A tyrosine projects from a loop of the target, an RNA 2',3'-cyclic phosphodiesterase from an unclassified Candidatus Peregrinibacteria, at the site covered by a 68-residue helical minibinder. All structures and outcomes described here were computed by a structure prediction model, and real binding may differ.

Target sequence: MNESLDFPLHSAFLALPLEGEAKKKFLQLRMKLEEEQHCLSLQQPDTPHLTIQYWAQVTQGEYDAILEQTRVLVENIQPFMLQTKQFNTFSSHDKENVLFFDVKKSQELDHIIEESPWEQMYKPFHPHVTLARIKDAERFTEKKAEIFERLRDCQFDIPVDRFRFYALVDGIHQTPLNTFALPMGED

Starting binder sequence: SRLTREEALDAMQDRLLDYLEFMSIMAWPEKEAGESASAREKAIAERQKARHLASLLDQLEEILARVQ

Predicted starting complex, target first:
Amino acid sequence: MNESLDFPLHSAFLALPLEGEAKKKFLQLRMKLEEEQHCLSLQQPDTPHLTIQYWAQVTQGEYDAILEQTRVLVENIQPFMLQTKQFNTFSSHDKENVLFFDVKKSQELDHIIEESPWEQMYKPFHPHVTLARIKDAERFTEKKAEIFERLRDCQFDIPVDRFRFYALVDGIHQTPLNTFALPMGED
Amino acid sequence: SRLTREEALDAMQDRLLDYLEFMSIMAWPEKEAGESASAREKAIAERQKARHLASLLDQLEEILARVQ
């Protein structure tokens, strides 16, 4: 009954959202980067996340299938905790493009990837949370050491109790479309 | 809806940054796999890169069609 979506959806993804205290901690890190917006495009403050799967385009039929597949995937996953790890960058063609932090090894996350029914585009999977996209690599390089020093000693836990599906809708990236609560494991 | 030229350029920059994020993420596994990546793995990566490029081009065409 959601008749407002225009298909195909672009830039769609399934992710673990950061909420509550973890979102507050994320926003504190983001705030430390506000003066660097001349070379950084900061991650949207409302939707910090750890991506599980990404799709460039999703037709209506694929969307319906993804929603059903996600319901099946999550029904056997109880809530769990992730812990942040080091800050780093992704690069392509010798230019740094993304500033992120990753998470410590997690059996629960490995299991999720292992049970995912979709063609994996990342092998090996590198779980991470994007802080910013780097729009001027040369200026970023000049400030990189200072930026990393500013970010150090900021480790926190990320409770995971839901998955969320997002897409680009009406020109807005990371528009939340569906939420899948993880079941409590107690009978 | 119609866009001014400045709005269109800002929107296009956002889409390019999103695309470059994906390309950077894809480059990470290719560096990790190195010389051991199979022909199947390389074919999957190339197919995904092509899908993302096609998606970007569709999005840019949509933005350009809305410029006054």
């Amino acid at each position: 009954m959601n008749e407002s979506l225009d298909f195909p959806l672009h830039s769609a993804f399934l992710a673990l959202p950061l909420e509550g205290e973890a979102k507050k901690k994320f926003l504190q890190l983001r705030m430390k980067l506000e003066e660097e917006q001349h070379c950084l495009s900061l991650q949207q403050p409302d939707t910090p996340h750890l991506t599980i799967q990404y799709w460039a385009q999703v037709t209506q039929g694929e969307y319906d299938a993804i929603l059903e597949q996600t319901r099946v995937l999550v029904e056997n996953i109880q809530p769990f905790m992730l812990q942040t790890k080091q800050f780093n960058t992704f690069s392509s063609h010798d230019k740094e493009n993304v500033l992120f932090f990753d998470v410590k090894k997690s059996q629960e996350l490995d299991h999720i990837i292992e049970e995912s029914p979709w063609e994996q585009m990342y092998k090996p999977f590198h779980p991470h949370v994007t802080l910013a996209r780097i729009k001027d690599a040369e200026r970023f390089t000049e400030k990189k050491a200072e930026i990393f020093e500013r970010l150090r000693d900021c480790q926190f836990d990320i409770p995971v109790d839901r998955f969320r599906f997002y897409a680009l809708v009406d020109g807005i990236h990371q528009t939340p479309l569906n939420t899948f609560a993880l079941p409590m494991g107690e009978d | 809806s119609r866009l001014t030229r400045e709005e269109a350029l800002d929107a296009m920059q956002d889409r390019l940054l999103d695309y470059l994020e994906f390309m950077s993420i894809m480059a990470w596994p290719e560096k990790e796999a190195g010389e051991s990546a199979s022909a199947r793995e390389k074919a999957i990566a190339e197919r995904q890169k092509a899908r993302h490029l096609a998606s970007l081009l569709d999005q840019l065409e949509e933005i350009l069609a809305r410029v006054q």

This tyrosine, Tyr122, shared its loop with Glu119, Met121, Lys123 and Pro124, while neighbouring target strands supplied Tyr54, Phe90, Thr130 and Arg133. The binder's first helix ran from the target's His173 past Arg133 to Phe90, and its second lay along Glu119, Ala56 and His10. Each trial mutated the parent sequence, meaning the best binder up to that point, and was compared with it.

## Trial 1: I25P + P29A

In the binder's first helix, Ile25 lay against the target's Phe90, Tyr122 and His128, and Pro29 against Tyr122 and Lys123. Together, the mutations produced tighter predicted binding and were carried forward. Pro25 kept all three aromatic partners, Ala29 retained only Tyr122, and the backbone of binder Phe22 gained a hydrogen bond to Tyr122. Proline disturbs helices, so moving it may have reseated this segment, although neither mutation could be credited alone.

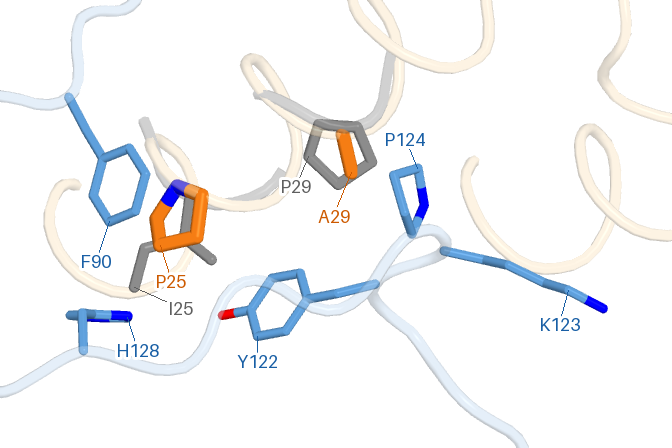
I25P + P29A beside target Phe90, Tyr122, Lys123 and His128, with old side chains in gray, new ones in orange and target residues in blue. Only one of the repeated predictions is pictured each time, with dashes for its possible hydrogen bonds; only those that persist from model to model count as bonds in the text.

## Trial 2: L17N + I44A

Leu17, in the first helix, rested on the target's Arg133 and Lys135, and Ile44, in the second, on Glu119. Relative to the parent sequence, the variant was predicted to be a poorer binder. Asn17 only grazed Arg133, and Ala44 scarcely reached Glu119. Charged side chains have hydrocarbon stems, and both replacements probably covered these less well.

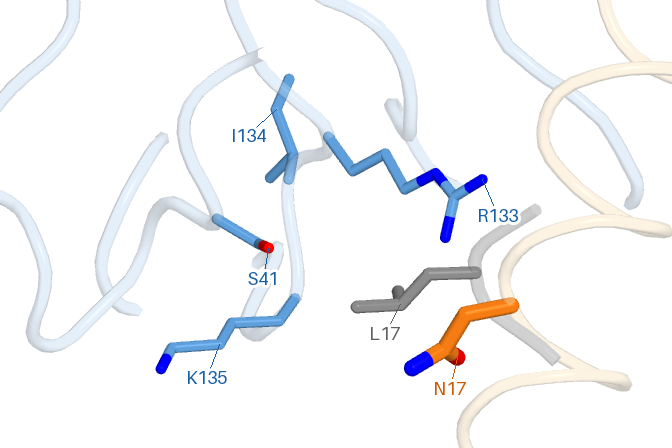
L17N with target Arg133, Ile134 and Lys135.

## Trial 3: D18E

Binder Asp18 formed a hydrogen bond to the target's Ser11 and touched His173. With the longer glutamate, modelled binding weakened. Glu18 made hydrogen bonds to both residues, but those from binder Phe22 to Tyr122 and binder Gln48 to Glu119 disappeared. In this background, the extra length may have shifted the binder.

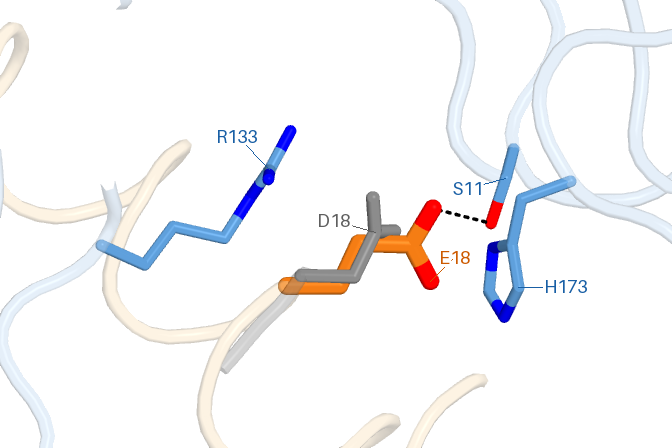
D18E with target Ser11, Arg133 and His173.

## Trial 4: Q48A

Gln48, in the second helix, was hydrogen-bonded to the target's Glu119 and lay against Met121. With Q48A, the binder likely ranked above the parent sequence in predicted binding, and the mutation was retained. Ala48 kept the Met121 contact and gave up the hydrogen bond. That bond may have been worth little in competition with water, whereas alanine favors a helix and suits a nonpolar neighbour.

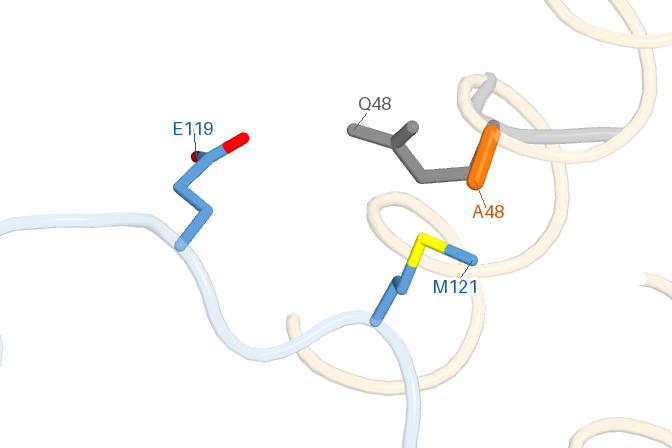
Q48A with target Glu119 and Met121.

## Trial 5: S24A + P25Q

Binder Ser24 touched the target's Phe90, and Pro25 sat among Phe90, Tyr122 and His128. The variant's computed affinity was lower than that of the parent sequence. Ala24 added a contact with Asn97 and Gln25 a hydrogen bond to Tyr122, while binder Phe22 lost its hold on Tyr54 and its backbone bond to Tyr122. Placing a polar amide among aromatic rings may have been costly, but removal of the serine hydroxyl could also have contributed.

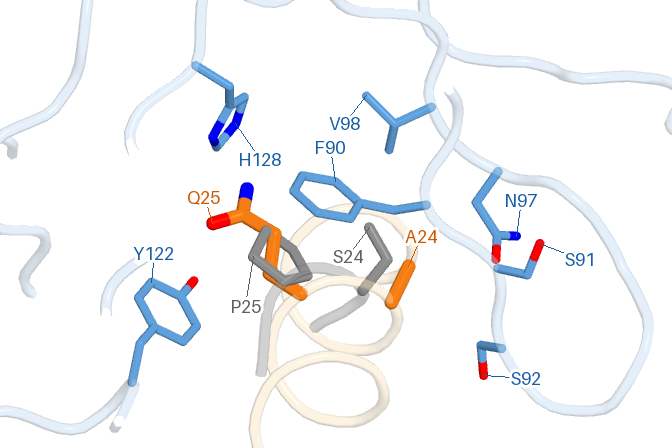
S24A + P25Q with target Phe90, Asn97, Tyr122 and His128.

## Trial 6: A29L + R47Y

Binder Ala29 touched the target's Tyr122, and Arg47, in the second helix, formed a salt bridge with Glu119. Introducing both mutations loosened the predicted grip on the target. Leu29 stayed on Tyr122, but Tyr47 found no lasting partner, and binder Pro25 lost contact with Tyr122. The missing charge pair was a plausible cause, as was crowding by leucine.

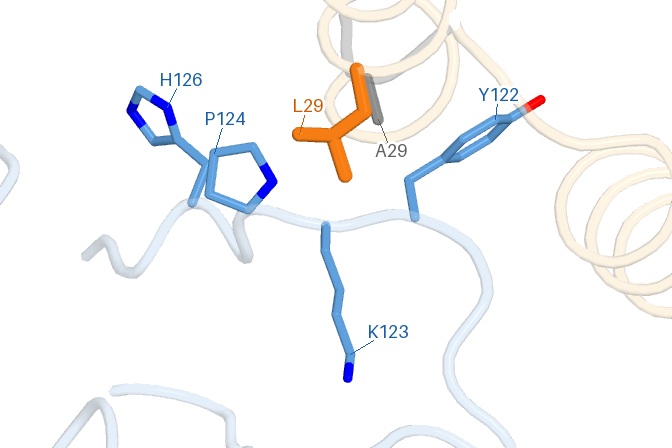
A29L with target Tyr122, Lys123 and Pro124.

## Trial 7: E21N

Glu21, in the first helix, contacted the target's Val98, Thr130 and Arg133, with a hydrogen bond to the threonine and a salt bridge to the arginine. The substitution produced weaker binding in the model. Asn21 touched only Arg133. Being shorter and neutral, it apparently lacked both the reach and the charge that this site called for.

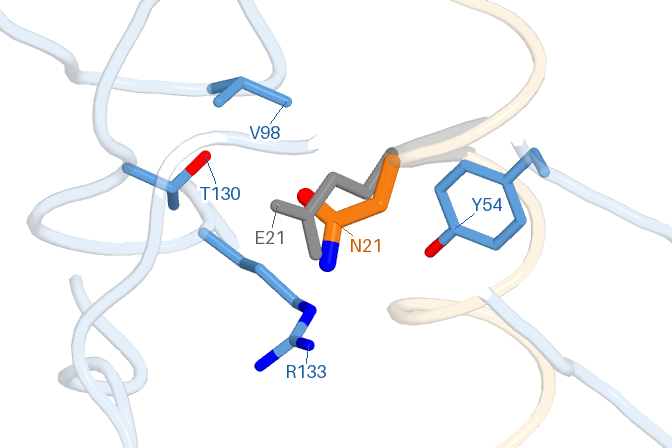
E21N with target Val98, Thr130 and Arg133.

## Trial 8: P25I

This mutation restored the original isoleucine where binder Pro25 met the target's Phe90, Tyr122 and His128. It gave a binder predicted to be roughly equivalent to the parent sequence, which kept its proline. Ile25 touched the same three rings, suggesting that either nonpolar residue would serve. The gain in the first trial may therefore have owed more to P29A, though that mutation was not tested alone.

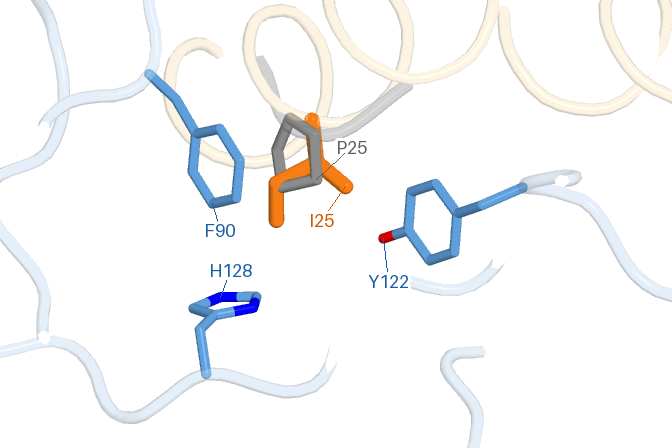
P25I with target Phe90, Tyr122 and His128.

## Trial 9: L17Y

Binder Leu17, lying on the target's Arg133 and Lys135, was replaced by tyrosine. Binding was predicted to weaken. Tyr17 kept both partners, but binder Glu21 no longer lay closely against Arg133. The ring may have disturbed this neighbouring pair. Taken with the asparagine variant, this suggested a preference for a medium-sized aliphatic side chain.

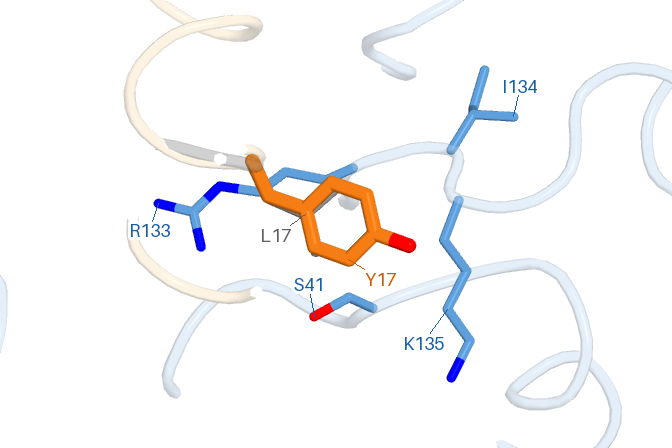
L17Y with target Arg133, Ile134 and Lys135.

## Trial 10: S24Q

Binder Ser24 made a modest contact with the target's Phe90. With glutamine there, the design likely ranked below the parent sequence in modelled binding. Gln24 kept Phe90, reached Asn97 and Val98, and formed a hydrogen bond to Ser92. These added contacts did not explain the decline.

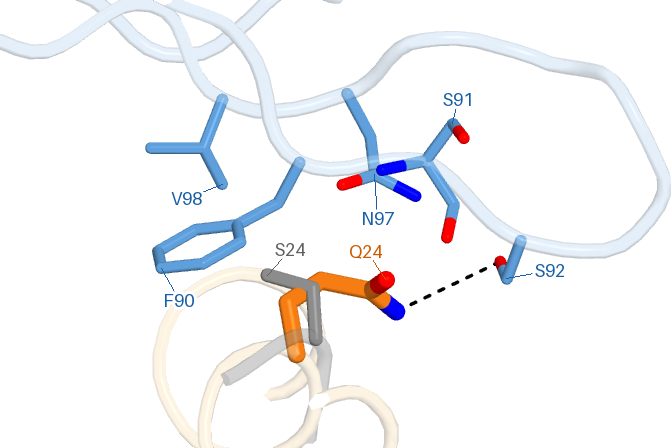
S24Q with target Phe90, Ser92, Asn97 and Val98.

## Trial 11: F22L + E32K

Binder Phe22 touched the target's Ser11 and Tyr54 and bonded to Tyr122 through its backbone, while Glu32 rested on Pro124. Predicted affinity was lower for the double mutant. Leu22 retained only Tyr54, and Lys32 stayed on Pro124, but binder Glu41 no longer lay against Lys123. Either the smaller side chain at 22 or a new positive charge near the target's Lys123 could have been responsible.

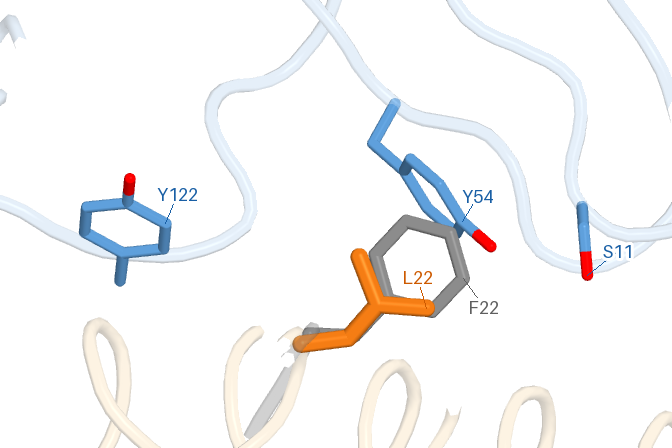
F22L with target Ser11, Tyr54 and Tyr122.

## Trial 12: A33Q + R51V

Both binder positions were peripheral, with Ala33 just brushing the target's Lys123 and Pro124, and Arg51 brushing Ala56. Adding the pair to the parent sequence loosened its modelled hold on the target. Gln33 settled against Lys123 while binder Glu41 lost its close contact there, and Val51 remained marginal. Glutamine may have competed for the lysine, or valine, a poor helix former, may have unsettled the second helix.

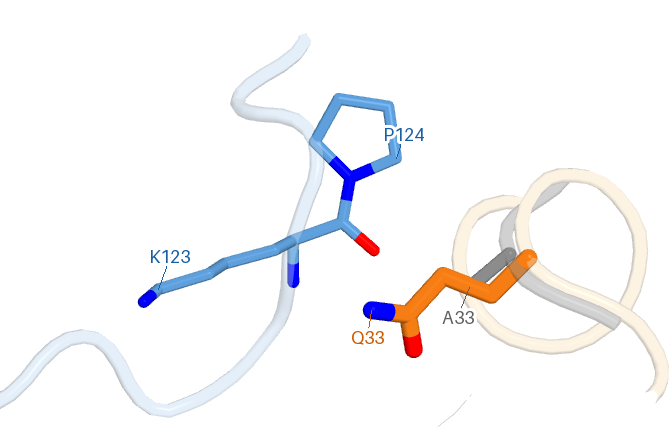
A33Q with target Lys123 and Pro124.

## Trial 13: E41D + H52I

In the second helix, Glu41 formed a salt bridge with the target's Lys123, and His52 lay against Ala56 and Met121. These mutations yielded tighter predicted binding, and both entered the parent sequence. Asp41 preserved the salt bridge, while Ile52 kept Ala56 and exchanged Met121 for Tyr54. A fully nonpolar residue plausibly suited that surface better than histidine, although the two contributions were not separated.

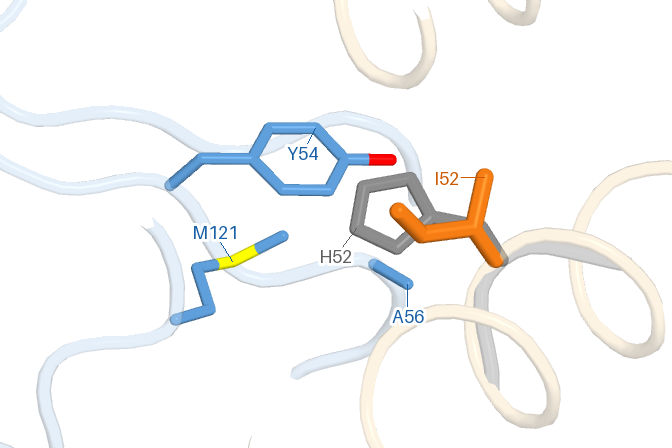
H52I with target Tyr54, Ala56 and Met121.

## Trial 14: F22M

Binder Phe22 now lay on the target's Tyr54 and still made its backbone hydrogen bond to Tyr122. Methionine made the design an about equally good binder in the prediction, and it was not adopted. Met22 kept Tyr54 but lacked the hydrogen bond. Neither that bond nor an aromatic ring therefore appeared essential, given a large nonpolar substitute.

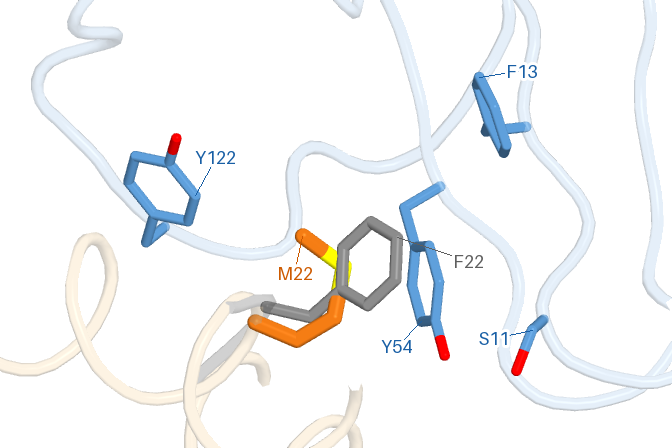
F22M with target Tyr54 and Tyr122.

## Trial 15: I44K

Binder Ile44, resting against the target's Glu119, was changed to lysine. Computed binding weakened relative to the parent sequence. Lys44 touched Glu119 without forming a salt bridge. The glutamate was already paired with binder Arg47, so a second positive charge may have offered less than the compact nonpolar surface it replaced.

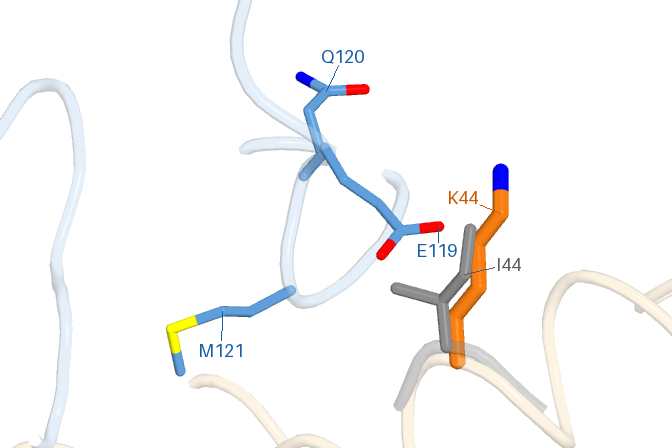
I44K with target Glu119, Gln120 and Met121.

## Trial 16: M26L

Met26, in the first helix, lay against the target's Tyr122. The leucine variant likely ranked alongside the parent sequence in predicted binding, and methionine was kept. Leu26 touched both Met121 and Tyr122, while binder Pro25 lost His128. The two similarly sized nonpolar residues seemed interchangeable here.

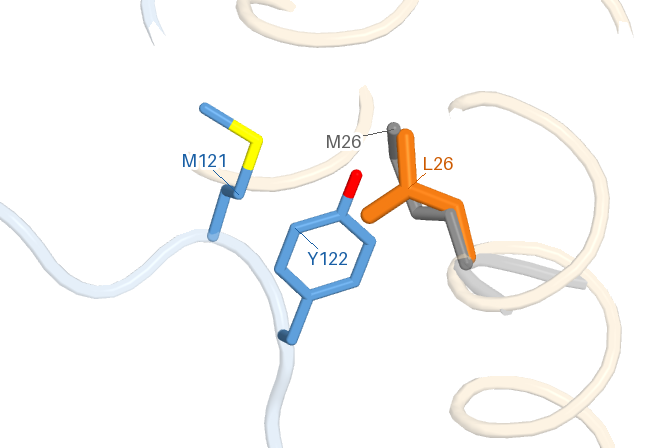
M26L with target Met121 and Tyr122.

## Trial 17: R15M + W28T

In the first helix, Arg15 touched the target's Leu168, and Trp28 spanned Phe90, Pro124 and His126. The variant's expected affinity was lower. Met15 only skimmed His173, Thr28 kept just Phe90, and binder Glu32 lost Pro124. Threonine could not cover the same area as the broad indole ring, a likely cause, though the change at 15 may have shared the cost.

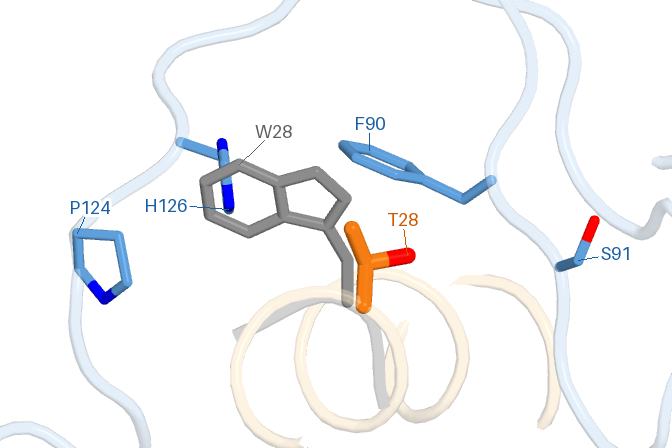
W28T with target Phe90, Pro124 and His126.

## Trial 18: D18E + P25I

Binder Asp18 engaged the target's Ser11 and His173, and Pro25 remained among Phe90, Tyr122 and His128. Combining these previously tested mutations left the predicted grip essentially unchanged, and neither was carried forward. Glu18 formed hydrogen bonds to Ser11 and Tyr54, and Ile25 kept the three rings. The earlier penalty for D18E thus seemed to depend on the surrounding sequence.

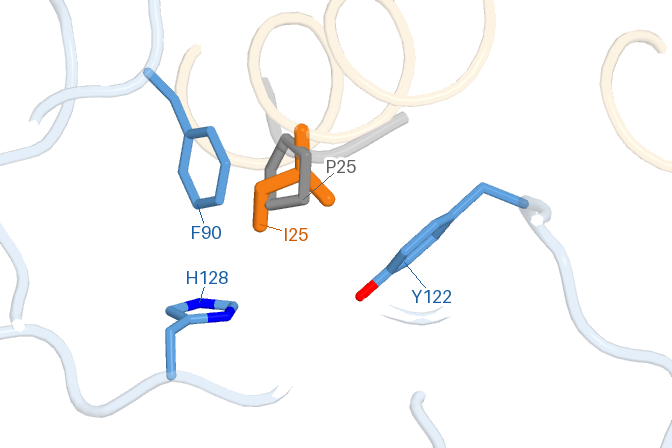
P25I with target Phe90, Tyr122 and His128.

## The resulting design

The best design arose in trial 13 and carried I25P + P29A + E41D + Q48A + H52I. It ranked far above the starting design in predicted binding, and its interface was modelled with confidence.

Final binder sequence: SRLTREEALDAMQDRLLDYLEFMSPMAWAEKEAGESASARDKAIAERAKARILASLLDQLEEILARVQ

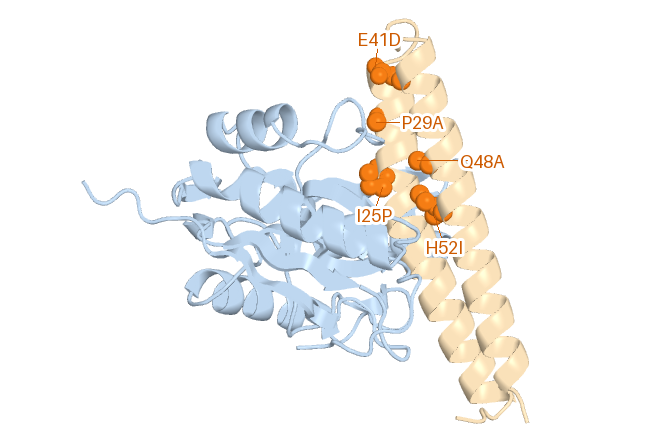
The final complex, with the target in pale blue, the binder in pale orange and side chains that differ from the start as orange spheres.

Along the first helix, the predictions favored an acid with the reach of glutamate at binder position 21, facing the target's Thr130 and Arg133, with leucine at 17 beside it. They also favored nonpolar cover for the target's rings: phenylalanine or methionine at 22 against Tyr54, proline or isoleucine at 25 among Phe90, Tyr122 and His128, and methionine or leucine at 26 against Tyr122. Aspartate was the safer choice at 18, and serine was preferred to glutamine at 24. Trp28 and Ala29 also belonged to the favored set, though the evidence came from paired mutations.

Along the second helix, the predictions favored isoleucine at binder position 44 against the target's Glu119, and alanine at 48 against Met121. Paired mutations were consistent with isoleucine at 52 for Tyr54 and Ala56, an acid at 41 for Lys123, and arginine at 47 for Glu119. Binder Ser55, Asp58 and Gln59 completed the interface around the target's His10 and Gln57, but were never varied.

The predictions argued against a short neutral residue at 21, tyrosine at 17, lysine at 44 and, less certainly, polar replacements at 25 or 28. They gave little reason to add hydrogen bonds for their own sake, since several variants that gained one were predicted to bind more weakly, while removing one at 48 improved predicted binding.